The target is a bacterial branched-chain-amino-acid aminotransferase, an enzyme that uses pyridoxal phosphate to transfer amino groups to and from leucine, isoleucine and valine. The site takes in a short strand near its C-terminus, neighbouring helices and loops, and the N-terminal segment. The binder is an 88-residue miniprotein with a helix and four strands.

Target sequence: MVAAWEWGAYLGAENLKRGIRVRISSFTRHHVNAAMCKAKANGNYINSMLALQEALTGGYDEAVLLDTEGFVAEGSGENIFIVRRGVIYTPDLSSALEGITRETILELADELGFVVKEKRITRDELYVADEAFFTGTAAEVTPIREVDDRTIGAGGRGPITEKLQALFFEQVQGRRSAHPDWLTLVR

Starting binder: HRRRRLRRRMIRLARRIADHLRRRGERDVRVVVLSLRRKDRRGRPRTGRLVYVYSDDNVFILEPTPDGAVAVFYRRGGTAKRVRLEIV

Predicted complex (target, then binder):
């Protein structure tokens, strides 16, 4: 079975520097019912699609969903990170799903000597962040410049986001000698 | 094992994409597998994998889905598209 859809223009090179405009969705990230989600993932997938369409219709580039307790969970297909006073935060796995790009960024952040804390993040903490960014297979590392029409930090890619983004691209493109066990060249 | 089958299917799809790009005249086409050892929420070891197909202008990124399909993401220059493919 093949399913296809268009993943917004925000993934272009301009948005990797400028960052994107985000809206907190009216759709909620439901608790992961392991049996139901593993069976088809349809409930959470549908809410993510609806949240993305809501944001796009409103003139935003992406959505952020809250969990059922009102904490920041994730984007429609991304994990979210914030930076506040030099510390990196990301929702713990009670609020958000795991992702390989998320885990890669956690490892690279540790390598760079950044303090990273996995915790529940309030809506207010997102609004007042110095930097925010998404991680995801499609988004790679995408800065967030606005949430709900509120400017994040200086309104573009912040310095910690820039360092992580650059290192991530070097790593996944095979342009670093570090972590040789992460990469296998095929052909 | 189901994970090994899915990994092989992802690599086969990536090679088809790479062959297609080469037939179109793209140079420096590469297939790269990212594998990251990590722990789940209960501390059990897991290996996460993405498969990348690079060319001069193109990036394809293949990701396994929880339901055993393969999602394919594509970008070229400043334009991005997402295509989900199920490999049976």
């Amino acid at each position: 079975m093949v399913a296809a859809w268009e993943w917004g223009a925000y993934l272009g090179a301009e948005n990797l520097k400028r960052g994107i405009r985000v809206r907190i969705s009216s759709f909620t990230r439901h608790h992961v019912n392991a049996a139901m989600c593993k069976a088809k993932a349809n409930g959470n997938y549908i809410n993510s699609m609806l949240a993305l369409q809501e944001a796009l219709t409103g003139g935003y580039d992406e959505a952020v969903l809250l969990d059922t307790e009102g904490f920041v969970a994730e984007g429609s297909g991304e994990n979210i990170f914030i930076v506040r006073r030099g510390v990196i935060y990301t929702p713990d796995l009670s609020s958000a799903l795991e992702g390989i790009t998320r885990e890669t960024i956690l490892e690279l952040a540790d390598e760079l000597g950044f303090v990273v804390k996995e915790k529940r993040i309030t809506r207010d903490e997102l609004y007042v962040a110095d930097e925010a960014f998404f991680t995801g297979t499609a988004a790679e590392v995408t800065p967030i410049r606005e949430v709900d029409d509120r400017t994040i930090g200086a309104g573009g890619r912040g310095p910690i986001t820039e360092k992580l983004q650059a290192l991530f691209f070097e790593q996944v493109q095979g342009r670093r000698s570090a972590h040789p066990d992460w990469l296998t060249l095929v052909r | 094992h189901r994970r090994r089958r899915l990994r092989r299917r992802m690599i086969r799809l990536a090679r088809r994409i790479a062959d297609h790009l080469r037939r179109r005249g793209e140079r420096d086409v590469r297939v790269v597998v990212l594998s990251l050892r990590r722990k789940d929420r209960r501390g059990r070891p897991r290996t996460g994998r993405l498969v990348y197909v690079y060319s001069d202008d193109n990036v394809f990124i293949l990701e396994p889905t929880p339901d055993g399909a393969v999602a394919v993401f594509y970008r070229r220059g400043g334009t991005a598209k997402r295509v989900r493919l199920e490999i049976v």

All structures and outcomes described here are computed from models of the interface, and none is measured. Each variant is compared with the reference, the best design up to that point. Mutations always refer to the binder.

At the start, the binder's first strand pairs with the target's C-terminal segment: binder Val31, Val33 and Ser35 form backbone hydrogen bonds with target Val186, Thr184 and Trp182, respectively. The other strands meet the surface around target Ile100, Thr137 and Val172, and the binder's tail lies along the target's N-terminus.

Under R75K, predicted affinity for the target holds steady. Binder Arg75, on the fourth strand, forms a salt bridge with target Glu140. Lysine keeps the bridge and adds a hydrogen bond to the backbone of target Ala138. Either positive side chain appears to serve, and the starting design remains the reference.

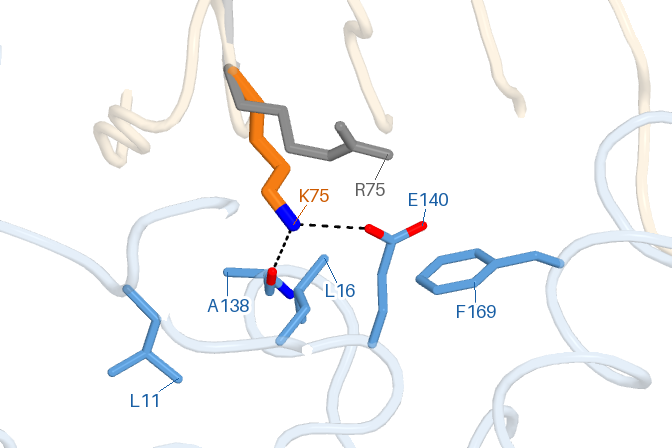
R75K near target Ala138 and Glu140, with the old side chain in gray, the new one in orange and target residues in blue. Here and below, any dashes link polar atoms that lie close in one sampled model; the text follows the consensus of the predictions, so the two can differ.

I61S/K81W presumably makes the binder inferior to the reference in modelled binding. Binder Ile61, on the third strand, rests against target Thr137 and Glu140, while Lys81 in the tail forms a salt bridge with target Glu6. The variant cannot be placed reliably on the target. Serine offers less nonpolar surface and tryptophan has no charge, so either mutation could be responsible.

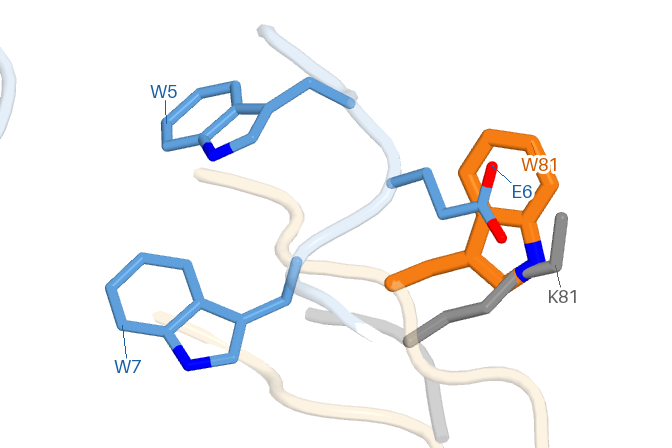
K81W beside target Trp5, Glu6 and Trp7.

For Y52I, the model expects binding to fall sharply. Binder Tyr52, on the second strand, lies against target Val172, and with isoleucine there the model finds no dependable arrangement of the complex. Since isoleucine is hydrophobic and well suited to strands, the position probably needs the reach or flat face of the aromatic ring.

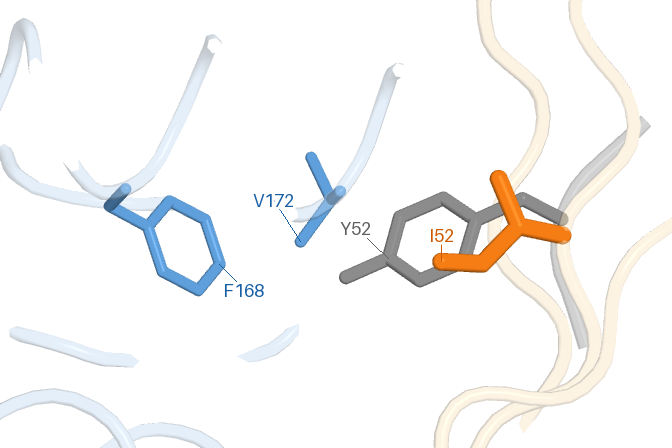
Y52I beside target Phe168 and Val172.

With L50A/E86D, computed affinity goes down. Binder Leu50, also on the second strand, covers target Ile100. Alanine still touches it but has much less surface to bury. Residue 86 in the tail only grazes the target's N-terminus, as either glutamate or aspartate. The lost leucine is the likelier cause, though the pair does not isolate it.

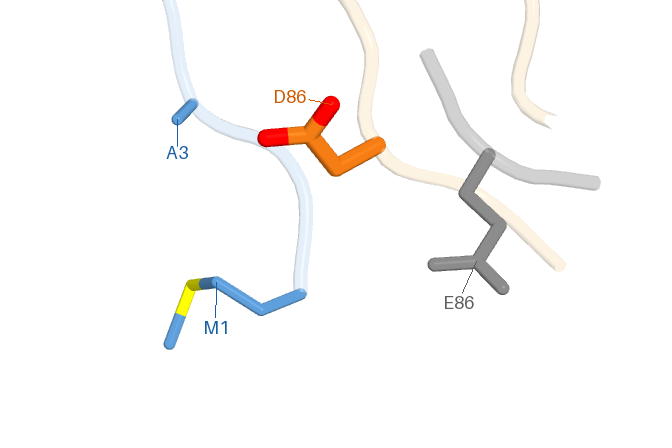
E86D near target Met1 and Ala3.

V31W/R84L yields a predicted binder inferior to the reference. Tryptophan on the first strand preserves the backbone pairing and side-chain contact that binder Val31 has with target Val186. In the tail, Arg84 leans on target Trp5, whereas leucine merely brushes Ala4. Binder Arg30 also loses its hydrogen bond to the backbone of target Gln173. The cost could arise in the strand, the tail or both.

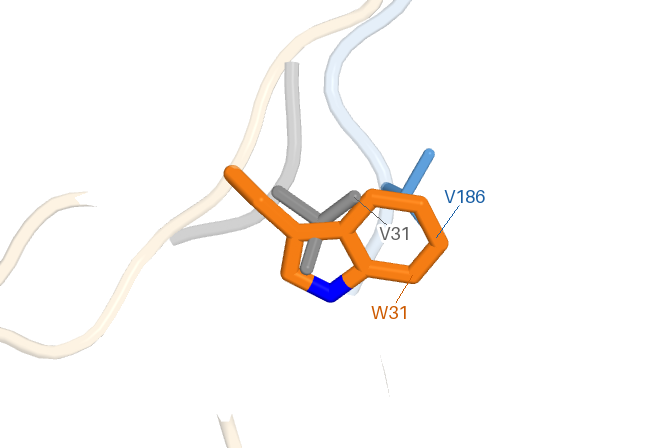
V31W beside target Val186.

For L85Y, binding is expected to hold. Binder Leu85 in the tail touches target Val2, and tyrosine finds no lasting partner. That hydrophobic contact seems to contribute little.

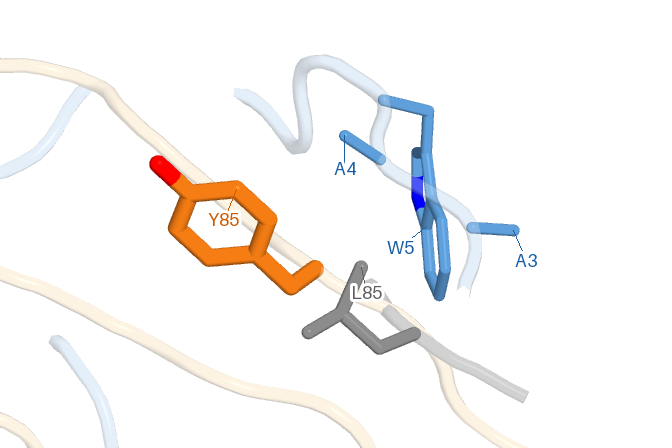
L85Y near target Ala3, Ala4 and Trp5, with the old binder laid onto the new pose.

Under R15W/G77F, predicted affinity declines. On the binder's helix, tryptophan settles against target Val186 and Arg187, which Arg15 only skims. Phenylalanine in place of the loop residue Gly77 makes no steady contact, and the tail's Arg82 and Arg84 lose their hold on target Trp7 and Trp5. Removing a flexible glycine may distort the loop and outweigh the new packing, but the two mutations are not separated.

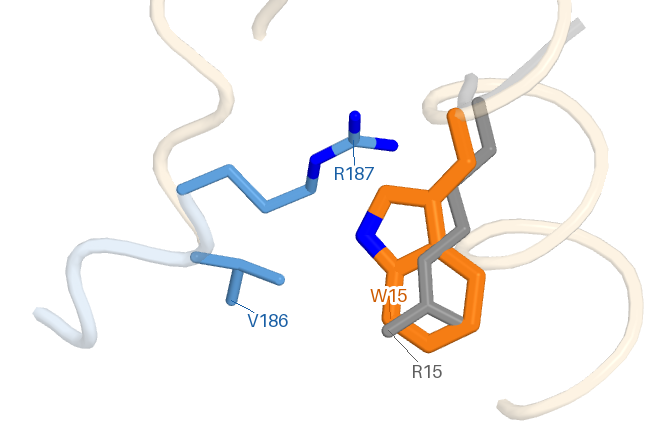
R15W beside target Val186 and Arg187.

R38I presumably makes the binder superior to the reference in computed binding. Binder Arg38, on the first strand, lies against target Glu103 and hydrogen-bonds to the backbone of Gly99. Isoleucine gives up the bond but keeps the Glu103 contact. Along the same strand, binder Leu34 now reaches target Val172 and Leu36 reaches Thr104. A compact, β-branched residue may seat the strand more closely, even next to an acidic side chain. This variant becomes the reference.

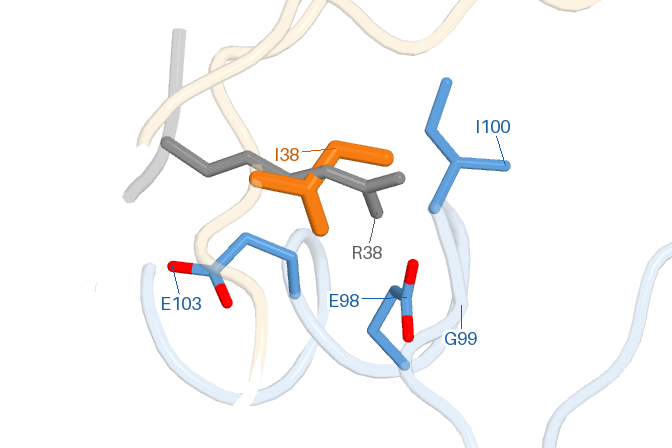
R38I among target Glu98, Gly99, Ile100 and Glu103.

For L36R/R84T, the model expects binding to rise. Binder Leu36 nestles among target Ile100, Glu103, Thr104 and Trp182. Arginine keeps the packing with Ile100 and Trp182, hydrogen-bonds to Thr104 and the Glu103 backbone, and forms a salt bridge with Glu107. Its aliphatic stem thus stands in for leucine while its charged tip reaches the polar face of the target helix. In the tail, threonine gives up Arg84's contact with target Trp5 and its backbone bond to Ala4. Arg36 is the more plausible source of the gain, although it is not tested alone. Both mutations are carried into the new reference.

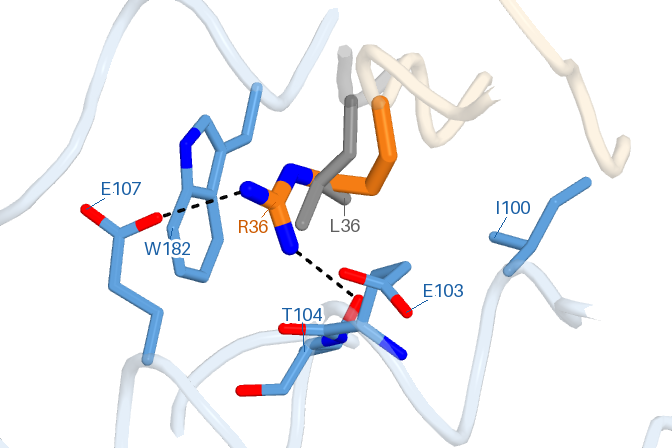
L36R among target Ile100, Glu103, Thr104, Glu107 and Trp182.

With R41A/R49H, modelled affinity stays level. Binder Arg41, in a loop, has only glancing contacts in the reference, and alanine comes to rest against target Lys38. On the second strand, histidine stays as marginal to target Ile100 as Arg49 is. Neither arginine appears essential, and the reference is kept.

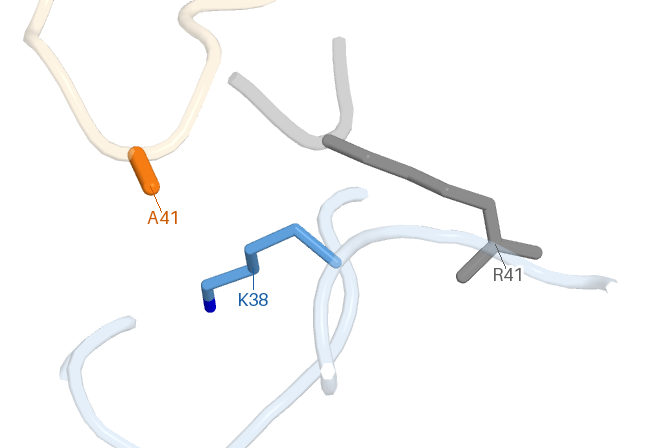
R41A beside target Lys38, with the old binder laid onto the new pose.

K39R/A80T leaves the binder on par with the reference in predicted binding. Residue 39, on the first strand, keeps its packing and backbone hydrogen bond with target Glu98. Binder Ala80 pairs with the backbone of target Ala138, whereas threonine instead touches Leu11 and bonds to its backbone. The loop seems to trade one anchorage for another of similar worth.

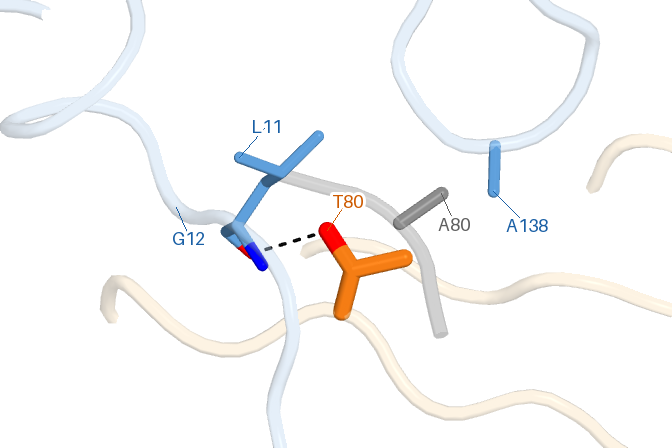
A80T near target Leu11, Gly12 and Ala138.

For K81R/E86D, the model expects binding to hold. Binder Lys81 now rests on target Leu11, which arginine touches only lightly. Aspartate exchanges Glu86's backbone bonds to target Met1 and Val2 for contact with Ala3. Both mutations conserve charge, and the tail seems able to adjust. This tolerance also points, indirectly, to L50A as the liability in the earlier pairing with E86D.

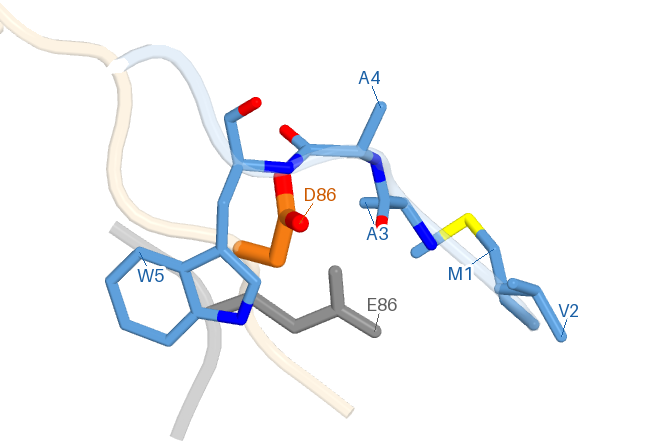
E86D alongside target residues Met1 to Trp5.

Under Y74A/L85A, computed affinity is essentially unchanged. Binder Tyr74, on the fourth strand, lies against target Trp5, and Leu85 against Met1. Neither alanine maintains a contact. That two large side chains can be removed suggests that these contacts with the target's N-terminus add little.

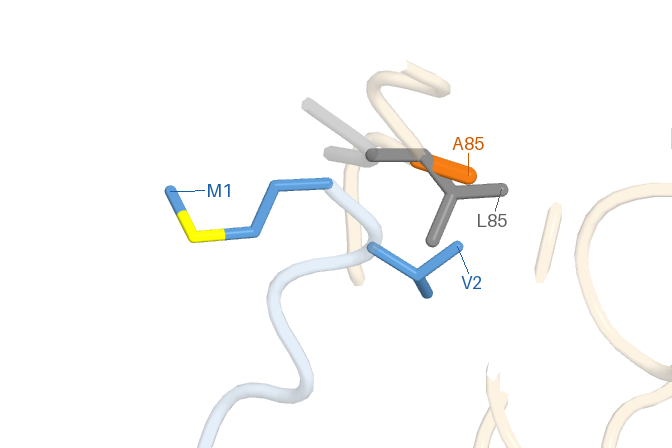
L85A near target Met1 and Val2.

In modelled binding, R24Y/R76Y makes the binder inferior to the reference. Binder Arg24, on the helix, lies against target Trp5 and forms a salt bridge with Glu6. Tyrosine does neither, while loop residue 76 has no stable partner before or after. Binder Lys81 picks up a contact with Glu6. The missing bridge may account for the loss, though the variant also removes a second positive charge.

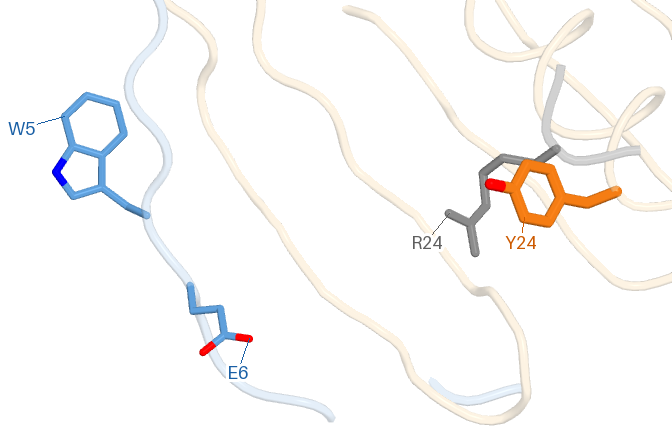
R24Y near target Trp5 and Glu6.

For R42A/G48A, binding is expected to rise. Binder Gly48, on the second strand, scarcely reaches target Ile100, and alanine's methyl group packs against it. In the preceding loop, replacing Arg42 removes a contact with target Ala34. Nearby, binder Ile38 loses touch with target Ile100, Arg36 loses its bond to the Glu103 backbone, and Lys39 its backbone bond with Glu98. Alanine at 48 may fill a small gap and stiffen the strand, but the credit belongs to the pair, which enters the reference.

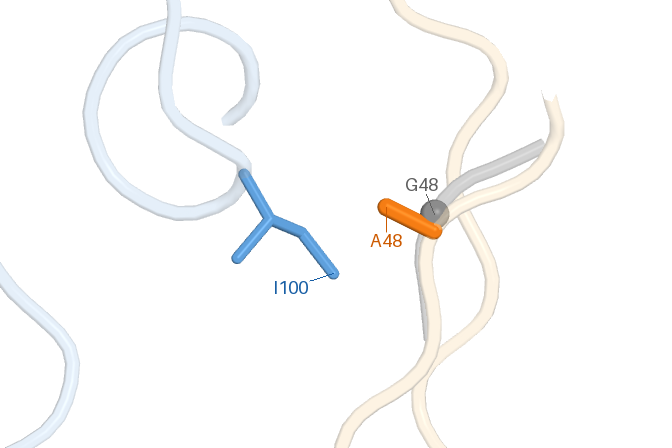
G48A beside target Ile100.

Under K39R, predicted affinity goes down. In this reference, binder Lys39 only brushes target Glu98, and arginine makes equally faint contacts with Leu93, Glu98 and Glu118. The binder shifts on the target, and its Ala80 loses contact with target Ala138. The local contacts do not explain the drop. Since K39R is tolerated alongside A80T in an earlier reference, its effect probably depends on the surrounding sequence and pose.

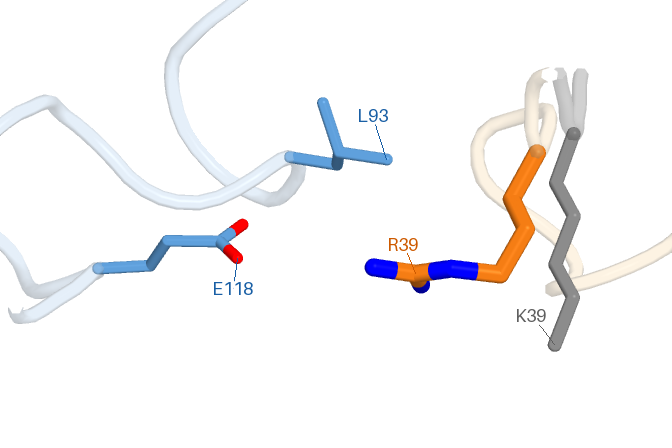
K39R near target Leu93 and Glu118.

The best design overall carries L36R/R38I/R42A/G48A/R84T. It is predicted to bind far better than the starting design, and its interface is modelled with confidence.

Final binder: HRRRRLRRRMIRLARRIADHLRRRGERDVRVVVLSRRIKDRAGRPRTARLVYVYSDDNVFILEPTPDGAVAVFYRRGGTAKRVTLEIV

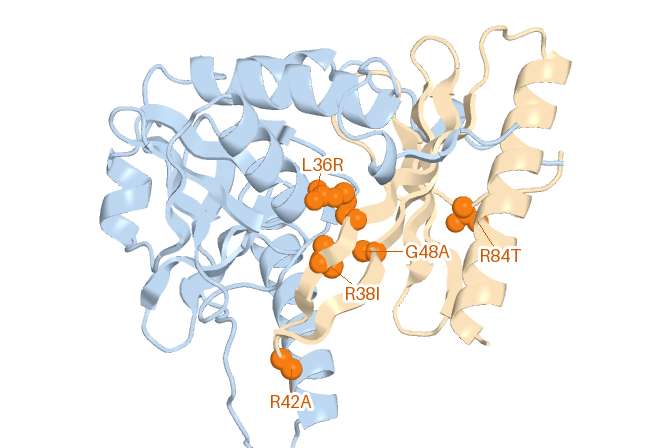
The final complex, with the target in pale blue, the binder in pale orange and the side chains that differ from the start as orange spheres.

The predictions favor a binder that pairs a strand with the target's Trp182 to Val186 segment and covers target Ile100 and Val172 with nonpolar side chains. On the binder, this means leucine at 34 and 50, tyrosine at 52 and, probably, alanine at 48. Facing the target helix that bears Glu103, Thr104 and Glu107, they favor compact isoleucine at 38 and arginine at 36, whose stem packs while its tip makes polar bonds. Binder Ile61, Glu63 and Phe73 meet target Thr137 in the best design, and either arginine or lysine at 75 complements target Glu140.

The clearest thing to avoid is replacing the ring of binder Tyr52 with isoleucine, and arginine at 39 is disfavored in the best design. On the weaker evidence of paired mutations, the predictions also argue against shrinking binder Leu50 or Ile61, removing Arg24, or adding aromatic bulk at 31 or 77. Binder positions 41, 49, 74, 85 and 86 appear comparatively tolerant of change.